The target was a glutathione transferase from Pseudomonadota.

Target sequence: MILYGAGLSPYVRKTLAAFKEKGLSFEHQPVMPGDSSPSFRSISPFGKIPGFTDGDFKICDSTAIITYVDAKFADKPLLPAEPALRARAVWFEEFSDTILAAQTGAIFWNRVVAPRFMGQKGDDAAADKAEAEGLPPIFAYLESQIPASNFLVGDRLTVADLSIAAQMVNLGYAGVEVDAAKYPKFAAYLATMHARPSFVEVLGAERAMMGG

Starting minibinder sequence: SKEEVREIAEKIAELLKDEPTGQVIAFFMKAAAGGYVYFDVEDPEQIKNLLKFSIKMFPHKAKQFKELLRELEALQ

Modelled complex:
């Protein structure tokens, strides 16, 4: 099995963490977003990352890839079998991929990517607005949803947890911390998720890619 | 033209691919080409700023980046 995509994408990060949590054997090939090569377009028609192959099977999109490997390799399931829990796990993953990502993306791009890597002045006002106005209702919601088990859905690790944890890594790169006085459950939840061997390994590789 | 600016952006990415920090820059250029981000690989001012930044960041390739900067300025 081959996963295609650079590890700085939160969607590639989520997928790598999922593979490591399931103990899967795979090859990771770095492919940049928007790669237009004919071989990559056969996997990802619009150049989105991650892309994935398993023999002759080809697909893109992190959720689709995780859905495939979770069904093929039944050990340590990441999607619940019970319908309501399954729907809830997908809700949190979609929430992370859309609602959360809109705020984390604005902050990460304008504070880190633009000035540190692209030689551009970031839009500090947009980043400040996302942090001051966009994040608090999201963090309050997640604070209210984390149960005593410290897993969002079904008292065990699911794609919901991996997606939230993967997105929040980029806020960490931007120097945004979750205020543990306001959001004690969410702060502790993230610390636990980022300490998992899957995330430690993935984040270690990202530091090497970022030059240290 | 926008296409000519994009071609210069592709040459920047090629020069960066074997640099550890350059791989991060190339990643975000490719993300921008796919429409994911706030950077425009067809905007000559943004590409100019990236070239000036790359000259500073990668002094051992400054000659190649300066040649691309001259190409870009000739399109203006």
């Amino acid at each position: 099995m081959i996963l295609y995509g650079a590890g700085l994408s939160p969607y590639v990060r989520k997928t790598l963490a999922a593979f490591k949590e399931k103990g899967l054997s795979f090859e990771h090939q770095p492919v940049m977003p928007g790669d237009s090569s004919p071989s990559f377009r056969s996997i990802s028609p619009f150049g989105k990352i991650p892309g994935f192959t398993d023999g002759d099977f080809k697909i893109c999109d992190s959720t689709a890839i995780i859905t495939y490997v979770d069904a093929k390799f039944a050990d340590k399931p990441l999607l619940p079998a019970e319908p309501a829990l399954r729907a809830r796990a997908v809700w949190f993953e979609e929430f992370s991929d859309t609602i959360l990502a809109a705020q984390t993306g604005a902050i990460f791009w304008n504070r880190v990517v633009a000035p540190r890597f692209m030689g551009q002045k970031g839009d500090d006002a947009a980043a400040d607005k996302a942090e001051a106005e966009g994040l608090p209702p999201i963090f309050a919601y997640l604070e209210s949803q984390i149960p005593a088990s410290n897993f969002l859905v079904g008292d065990r690790l699911t794609v919901a947890d991996l997606s939230i944890a993967a997105q929040m890594v980029n806020l960490g790169y931007a120097g945004v911390e979750v205020d543990a006085a306001k959001y004690p459950k969410f702060a502790a939840y993230l610390a636990t998720m980022h300490a998992r061997p899957s995330f430690v390994e993935v984040l270690g590789a990202e530091r090497a890619m970022m030059g240290g | 033209s926008k296409e000519e600016v994009r071609e210069i952006a592709e040459k920047i990415a090629e020069l960066l691919k074997d640099e550890p920090t350059g791989q991060v820059i190339a990643f975000f250029m490719k993300a921008a080409a796919g429409g994911y981000v706030y950077f425009d690989v067809e905007d000559p001012e943004q590409i100019k700023n990236l070239l000036k930044f790359s000259i500073k960041m990668f002094p051992h390739k400054a000659k190649q980046f300066k040649e691309l900067l001259r190409e870009l300025e000739a399109l203006q």

All structures were computed, and every effect came from comparing predicted interfaces rather than from measurement.

Round 1 tested p.Tyr36Glu; relative to the parent (the best design so far, here the starting binder), predicted binding deteriorated. Binder loop residue Tyr36 had rested against target Lys48. Glutamate could in principle pair with that lysine, but the variant could not be placed reliably on the target, leaving the cause unclear.

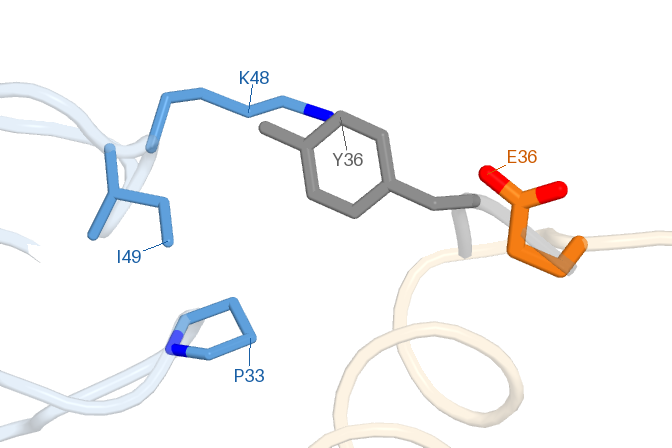
Binder edit p.Tyr36Glu, with the old side chain in gray, the new one in orange, and target Pro33, Lys48 and Ile49 in blue. Dashes in these pictures mark polar contacts in a single prediction; the description keeps to bonds found in a majority of the models.

In round 2, p.Phe27Ile was predicted to make the binder much looser than the parent. From binder helix 2, Phe27 had contacted target Ala6, Leu8, Ser9, Met32, Pro33 and Ile49. The variant had no dependable pose, but a smaller, branched side chain may have filled this largely nonpolar site poorly.

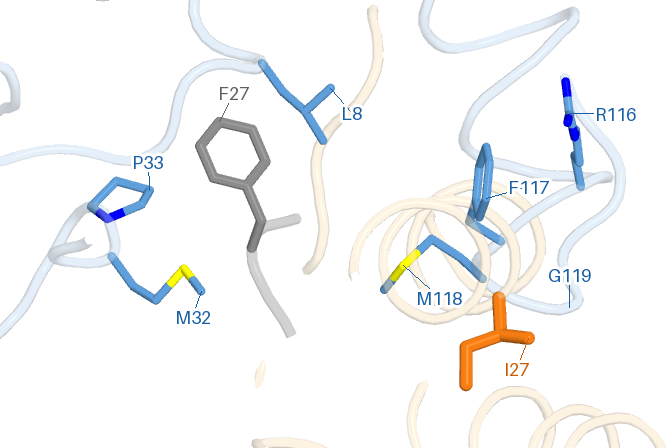
Edit p.Phe27Ile overlaid on the parent's pose, with target residues including Leu8, Met32 and Pro33.

Introduced in round 3, p.Asn49Val was a large setback for modelled binding. Asn49, in binder helix 3, had only grazed target Gly119 and Gln120, and the variant's placement was uncertain. Such marginal contacts did not explain the loss.

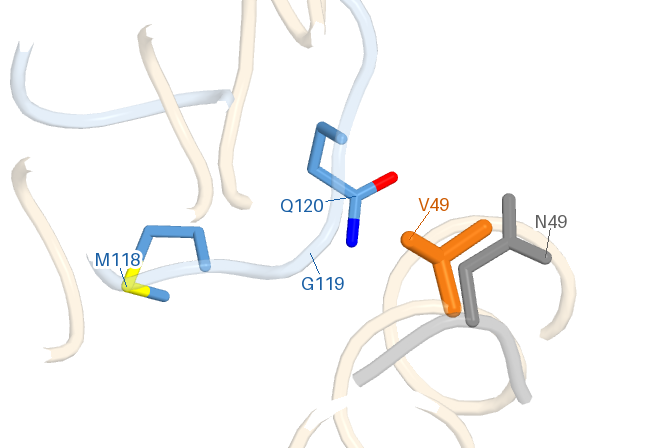
Edit p.Asn49Val overlaid on the parent's pose, with target Met118, Gly119 and Gln120.

In round 4, the prediction placed p.Phe39Arg far below the parent. Binder loop residue Phe39 had lain against target Trp109, Met118 and Gln120. No reliable arrangement emerged with arginine, whose charge probably suited the tryptophan and methionine less well than a nonpolar ring did.

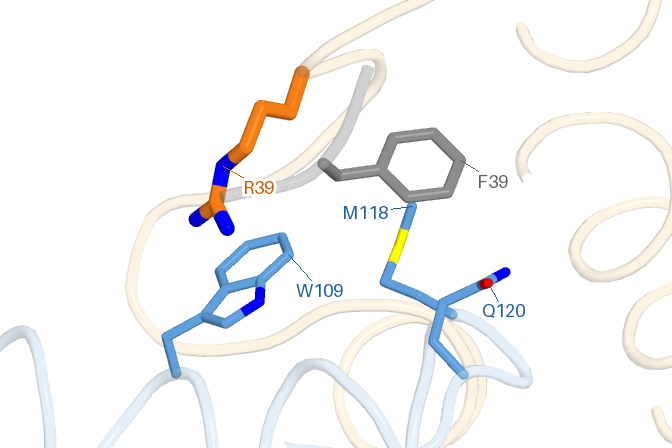
Edit p.Phe39Arg overlaid on the parent's pose, with target Trp109, Met118 and Gln120.

Round 5 compared p.Tyr38Pro with the parent, and computed binding was far better. In the binder loop, Tyr38 had touched target Ala106 and Trp109, whereas proline kept only Trp109. Elsewhere, binder Ile25 gained contact with target Met118, and binder Tyr36 formed a hydrogen bond to the backbone of target Phe46. Proline restricts backbone motion and may have held the loop in a more favorable shape. The edit was carried forward.

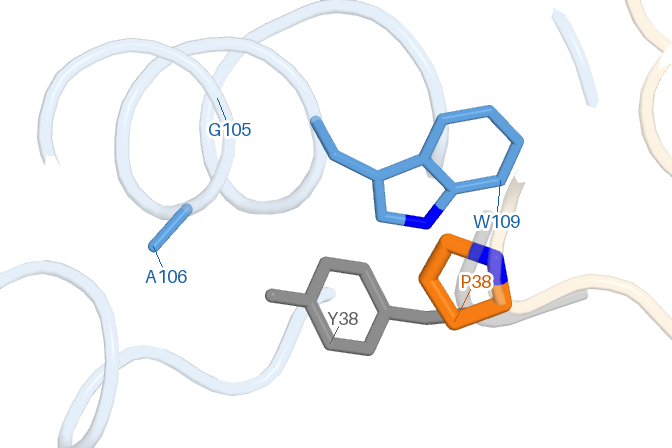
Edit p.Tyr38Pro beside target Gly105, Ala106 and Trp109.

Following p.Val37Gly in round 6, the complex showed impaired binding in the prediction. Binder Val37 had leaned on target Trp109, while glycine made no consistent contact. Removing the side chain probably cost nonpolar packing against the indole ring and may also have loosened the loop.

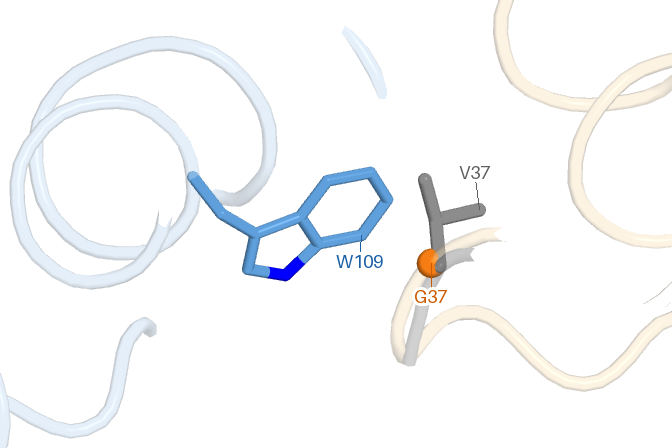
Edit p.Val37Gly beside target Trp109.

Round 7 tested p.Lys30Tyr; relative to the parent, predicted binding deteriorated sharply. Lys30, in binder helix 2, had lain along target Met32, donated a hydrogen bond to the Pro33 backbone and formed a salt bridge with Asp35. The variant lacked a trustworthy pose, and a rigid, neutral ring presumably could not replace the flexible, charged chain.

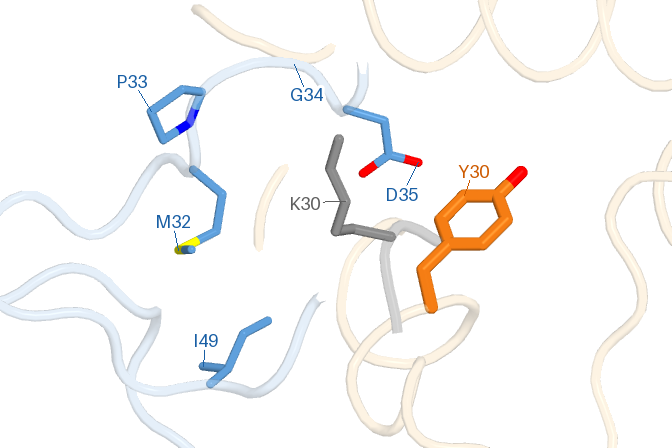
Edit p.Lys30Tyr overlaid on the parent's pose, with target Met32, Pro33 and Asp35.

In round 8, p.Lys30Ser was predicted to give a much looser binder than the parent. Again, the bound arrangement was unresolved. Serine is polar, but it carries no charge and was probably too short to reach the lysine's partners, target Met32, Pro33 and Asp35.

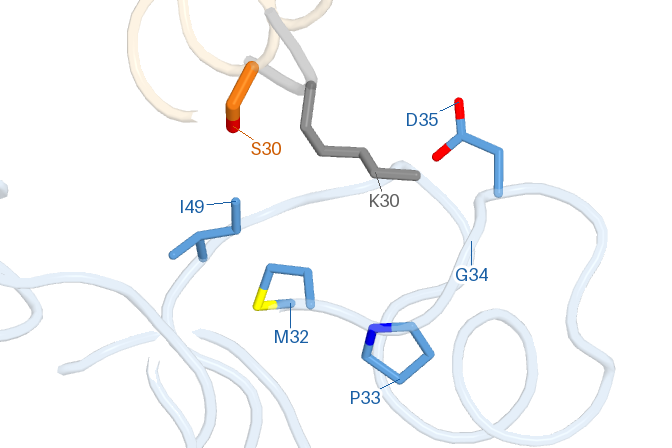
Edit p.Lys30Ser overlaid on the parent's pose, with target Met32, Pro33 and Asp35.

Introduced in round 9, p.Lys30Arg was a setback for computed binding. Arginine preserved the positive charge and the contact with target Met32, but lost the hydrogen bond to Pro33 and the salt bridge with Asp35. Together, the replacements suggested that lysine's shape and reach mattered along with its charge.

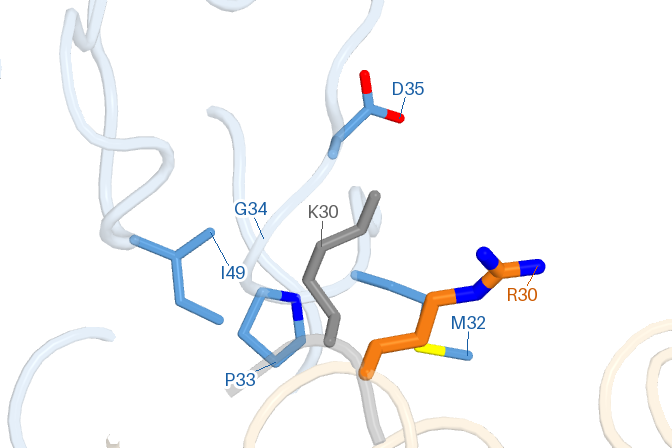
Edit p.Lys30Arg near target Met32, Pro33 and Asp35.

In round 10, modelling placed p.Val24Trp far below the parent. Val24, in binder helix 2, had nestled against target Leu8, Phe117 and Met209. Tryptophan retained Leu8 and Phe117 but exchanged Met209 for Met210, and binder Phe27 lost contact with target Ser9. The bulky ring may have disturbed the seating of the helix.

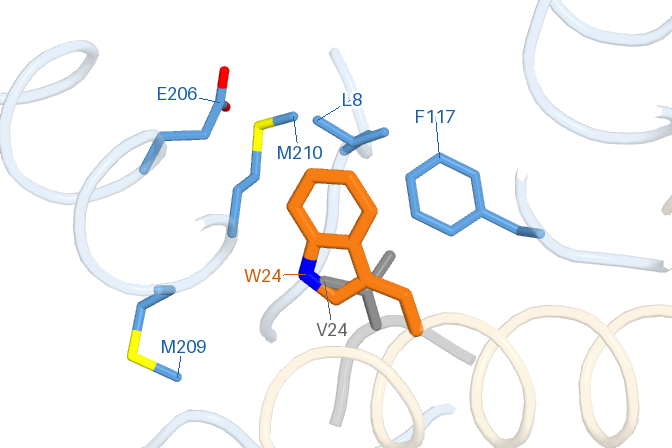
Edit p.Val24Trp among target Leu8, Phe117, Met209 and Met210.

Round 11 compared p.Ile25Tyr with the parent, and predicted binding was far worse. Ile25, in binder helix 2, had touched target Phe117 and Met118; tyrosine kept only Phe117. Binder Met29 gained contact with target Met118, apparently without compensating. A compact aliphatic side chain seemed to fit this nonpolar patch better than a phenol.

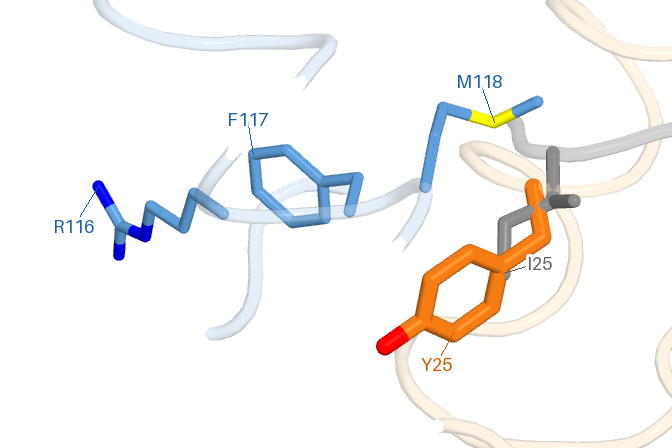
Edit p.Ile25Tyr beside target Arg116, Phe117 and Met118.

Following p.Phe27Ile in round 12, now on the parent carrying Pro38, the modelled complex showed severely impaired binding. Binder Phe27 had contacted target Ala6, Ser9 and Ile49, whereas isoleucine met Ala6, Met32, Pro33 and Met209. The new contacts apparently did not make up for the ring's reach toward target Ser9 and Ile49.

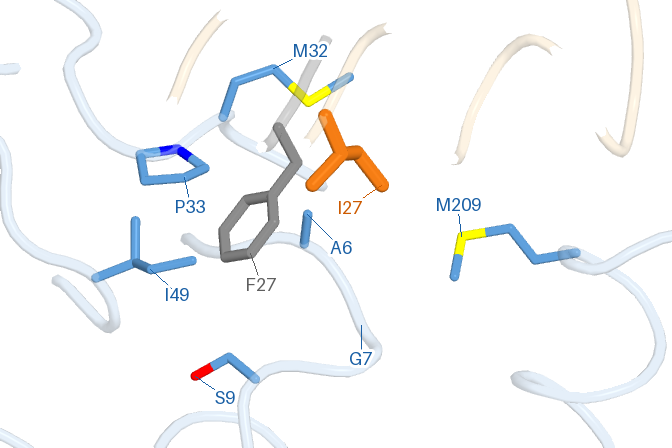
Edit p.Phe27Ile among target Ala6, Ser9, Met32, Pro33, Ile49 and Met209.

Round 13 tested p.Gly34Met; relative to the parent, predicted binding improved. Binder Gly34, in helix 2, had made no stable contact, while methionine reached target loop residues Pro33, Gly34, Gly47 and Lys48. Its long, flexible side chain probably covered enough new surface to outweigh the loss of the hydrogen bond between binder Tyr36 and target Phe46. The edit was kept.

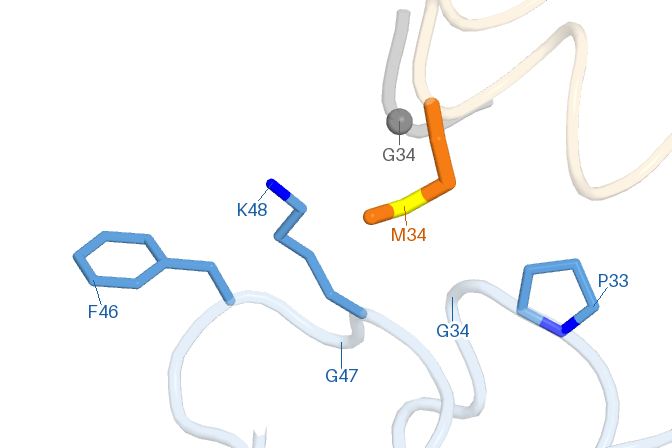
Binder edit p.Gly34Met near target Pro33, Gly34, Gly47 and Lys48.

In round 14, p.Phe53Asn was predicted to make the binder tighter than the parent. Phe53, in binder helix 3, had rested on target Arg116, Phe117 and Gly119. Asparagine still touched Gly119 and formed hydrogen bonds to the backbone of Arg116 and Phe117, suggesting that a small amide suited this end of the target helix. Binder Pro20 and Met57 gained contacts with target Ala208 and Phe117, respectively, while binder Phe27 lost target Leu8 and binder Tyr36 lost target Lys48. This variant became the parent.

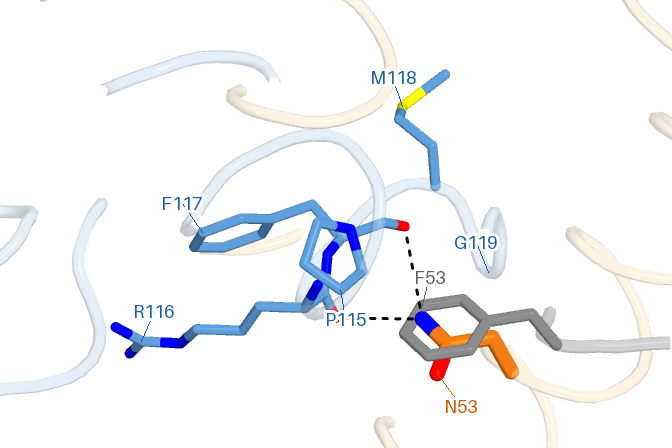
Edit p.Phe53Asn beside target Arg116, Phe117 and Gly119.

Introduced into this parent in round 15, p.Tyr36Glu was neutral for computed binding and was not retained. Binder Tyr36 had by then only brushed target Lys48. Glutamate formed a salt bridge with that lysine, while binder Pro20 lost target Ala208. The ion pair may have done little more than repay the cost of shedding water. The contrast with round 1 suggested that the effect depended on the rest of the binder.

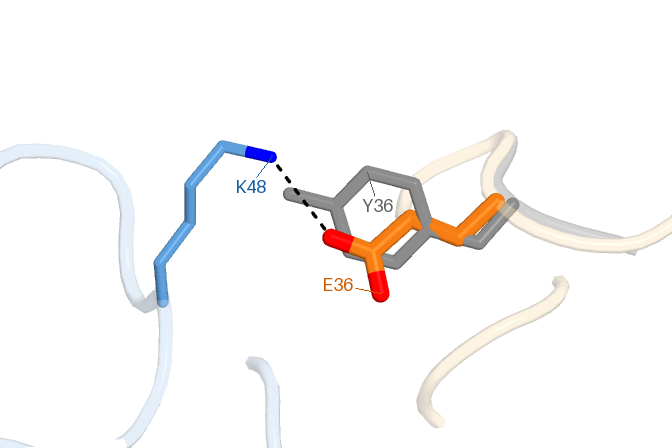
Edit p.Tyr36Glu beside target Lys48.

In round 16, the prediction put p.Leu50Glu far below the parent. Leu50, in binder helix 3, had pressed against target Met118, but glutamate only skimmed Phe117, Met118 and Gly119. Binder Asn53 lost its hydrogen bond to target Arg116, and binder Pro20 and Met57 lost their packing, although binder Tyr36 regained target Lys48. A charge beside the nonpolar methionine probably unsettled the surrounding interface.

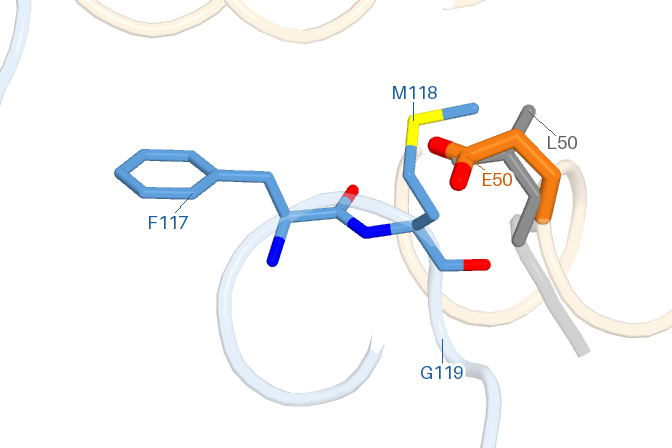
Edit p.Leu50Glu near target Phe117, Met118 and Gly119.

Round 17 compared p.Phe27Tyr with the parent, and predicted binding was about equivalent. Both rings contacted target Ala6, Ser9, Met32, Pro33 and Ile49. Given the isoleucine results, this site appeared to favor an aromatic ring while tolerating an added hydroxyl. The parent kept phenylalanine.

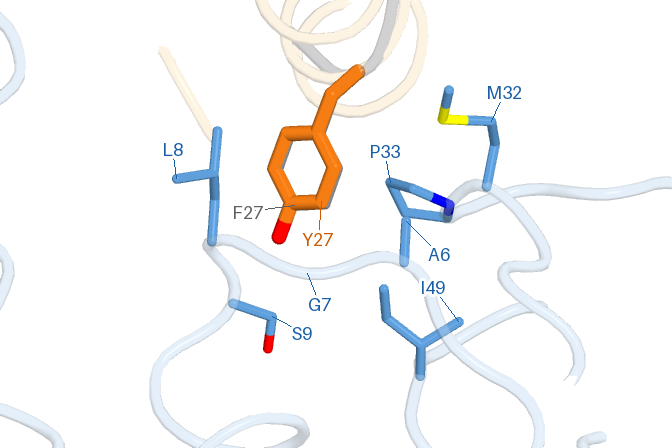
Edit p.Phe27Tyr among target Ala6, Ser9, Met32, Pro33 and Ile49.

Following p.Met34Thr in round 18, the modelled complex showed impaired binding. Binder Met34 had spanned target Pro33, Gly34, Gly47 and Lys48, whereas threonine made only glancing contact with target Gly34. The shorter side chain probably could not bridge these loops.

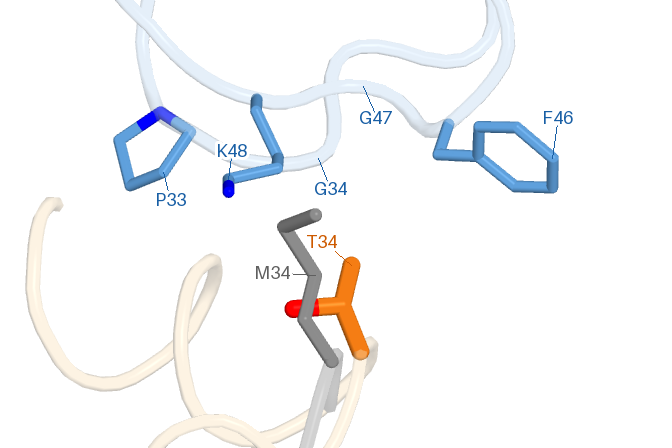
Binder edit p.Met34Thr near target Pro33, Gly34, Gly47 and Lys48.

The best design overall carried p.Gly34Met/p.Tyr38Pro/p.Phe53Asn. It ranked far above the starting binder in predicted binding, and its interface was modelled with confidence.

Final sequence: SKEEVREIAEKIAELLKDEPTGQVIAFFMKAAAMGYVPFDVEDPEQIKNLLKNSIKMFPHKAKQFKELLRELEALQ

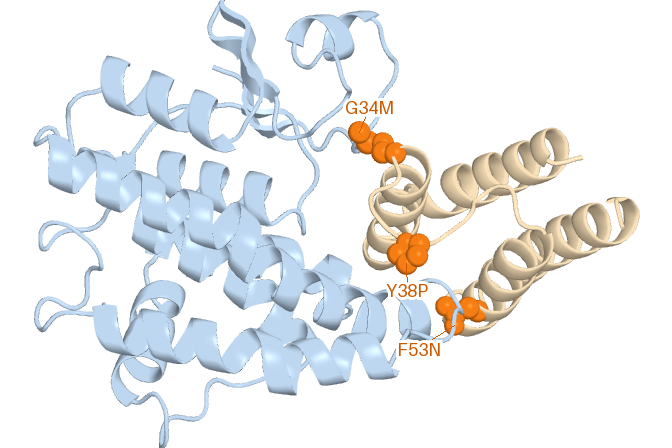
The whole final complex, with the target in pale blue, the binder in pale orange, and side chains that differ from the start as orange spheres.

For this target, the predictions favored a closely fitted, mostly nonpolar face on binder helix 2. It comprised compact Val24 and Ile25 against target Phe117, phenylalanine or tyrosine at position 27 toward target Ser9 and Ile49, and a long methionine at position 34 across the target loops. Binder Phe28, never edited, contacted target Phe108, Trp109, Val113 and Met118. Lysine was preferred at binder position 30, although in the final model it only packed against target Pro33. In the binder loop, Val37, Pro38 and Phe39 were favored around target Trp109. On binder helix 3, the preferences were nonpolar Leu50 against target Met118 and Asn53 hydrogen-bonded to the target backbone. The predictions disfavored large rings at binder positions 24 and 25, isoleucine at 27, short side chains at 34, glycine at 37, arginine at 39, glutamate at 50 and, for unclear reasons, valine at 49; glutamate at 36 offered no predicted gain even when it formed a salt bridge.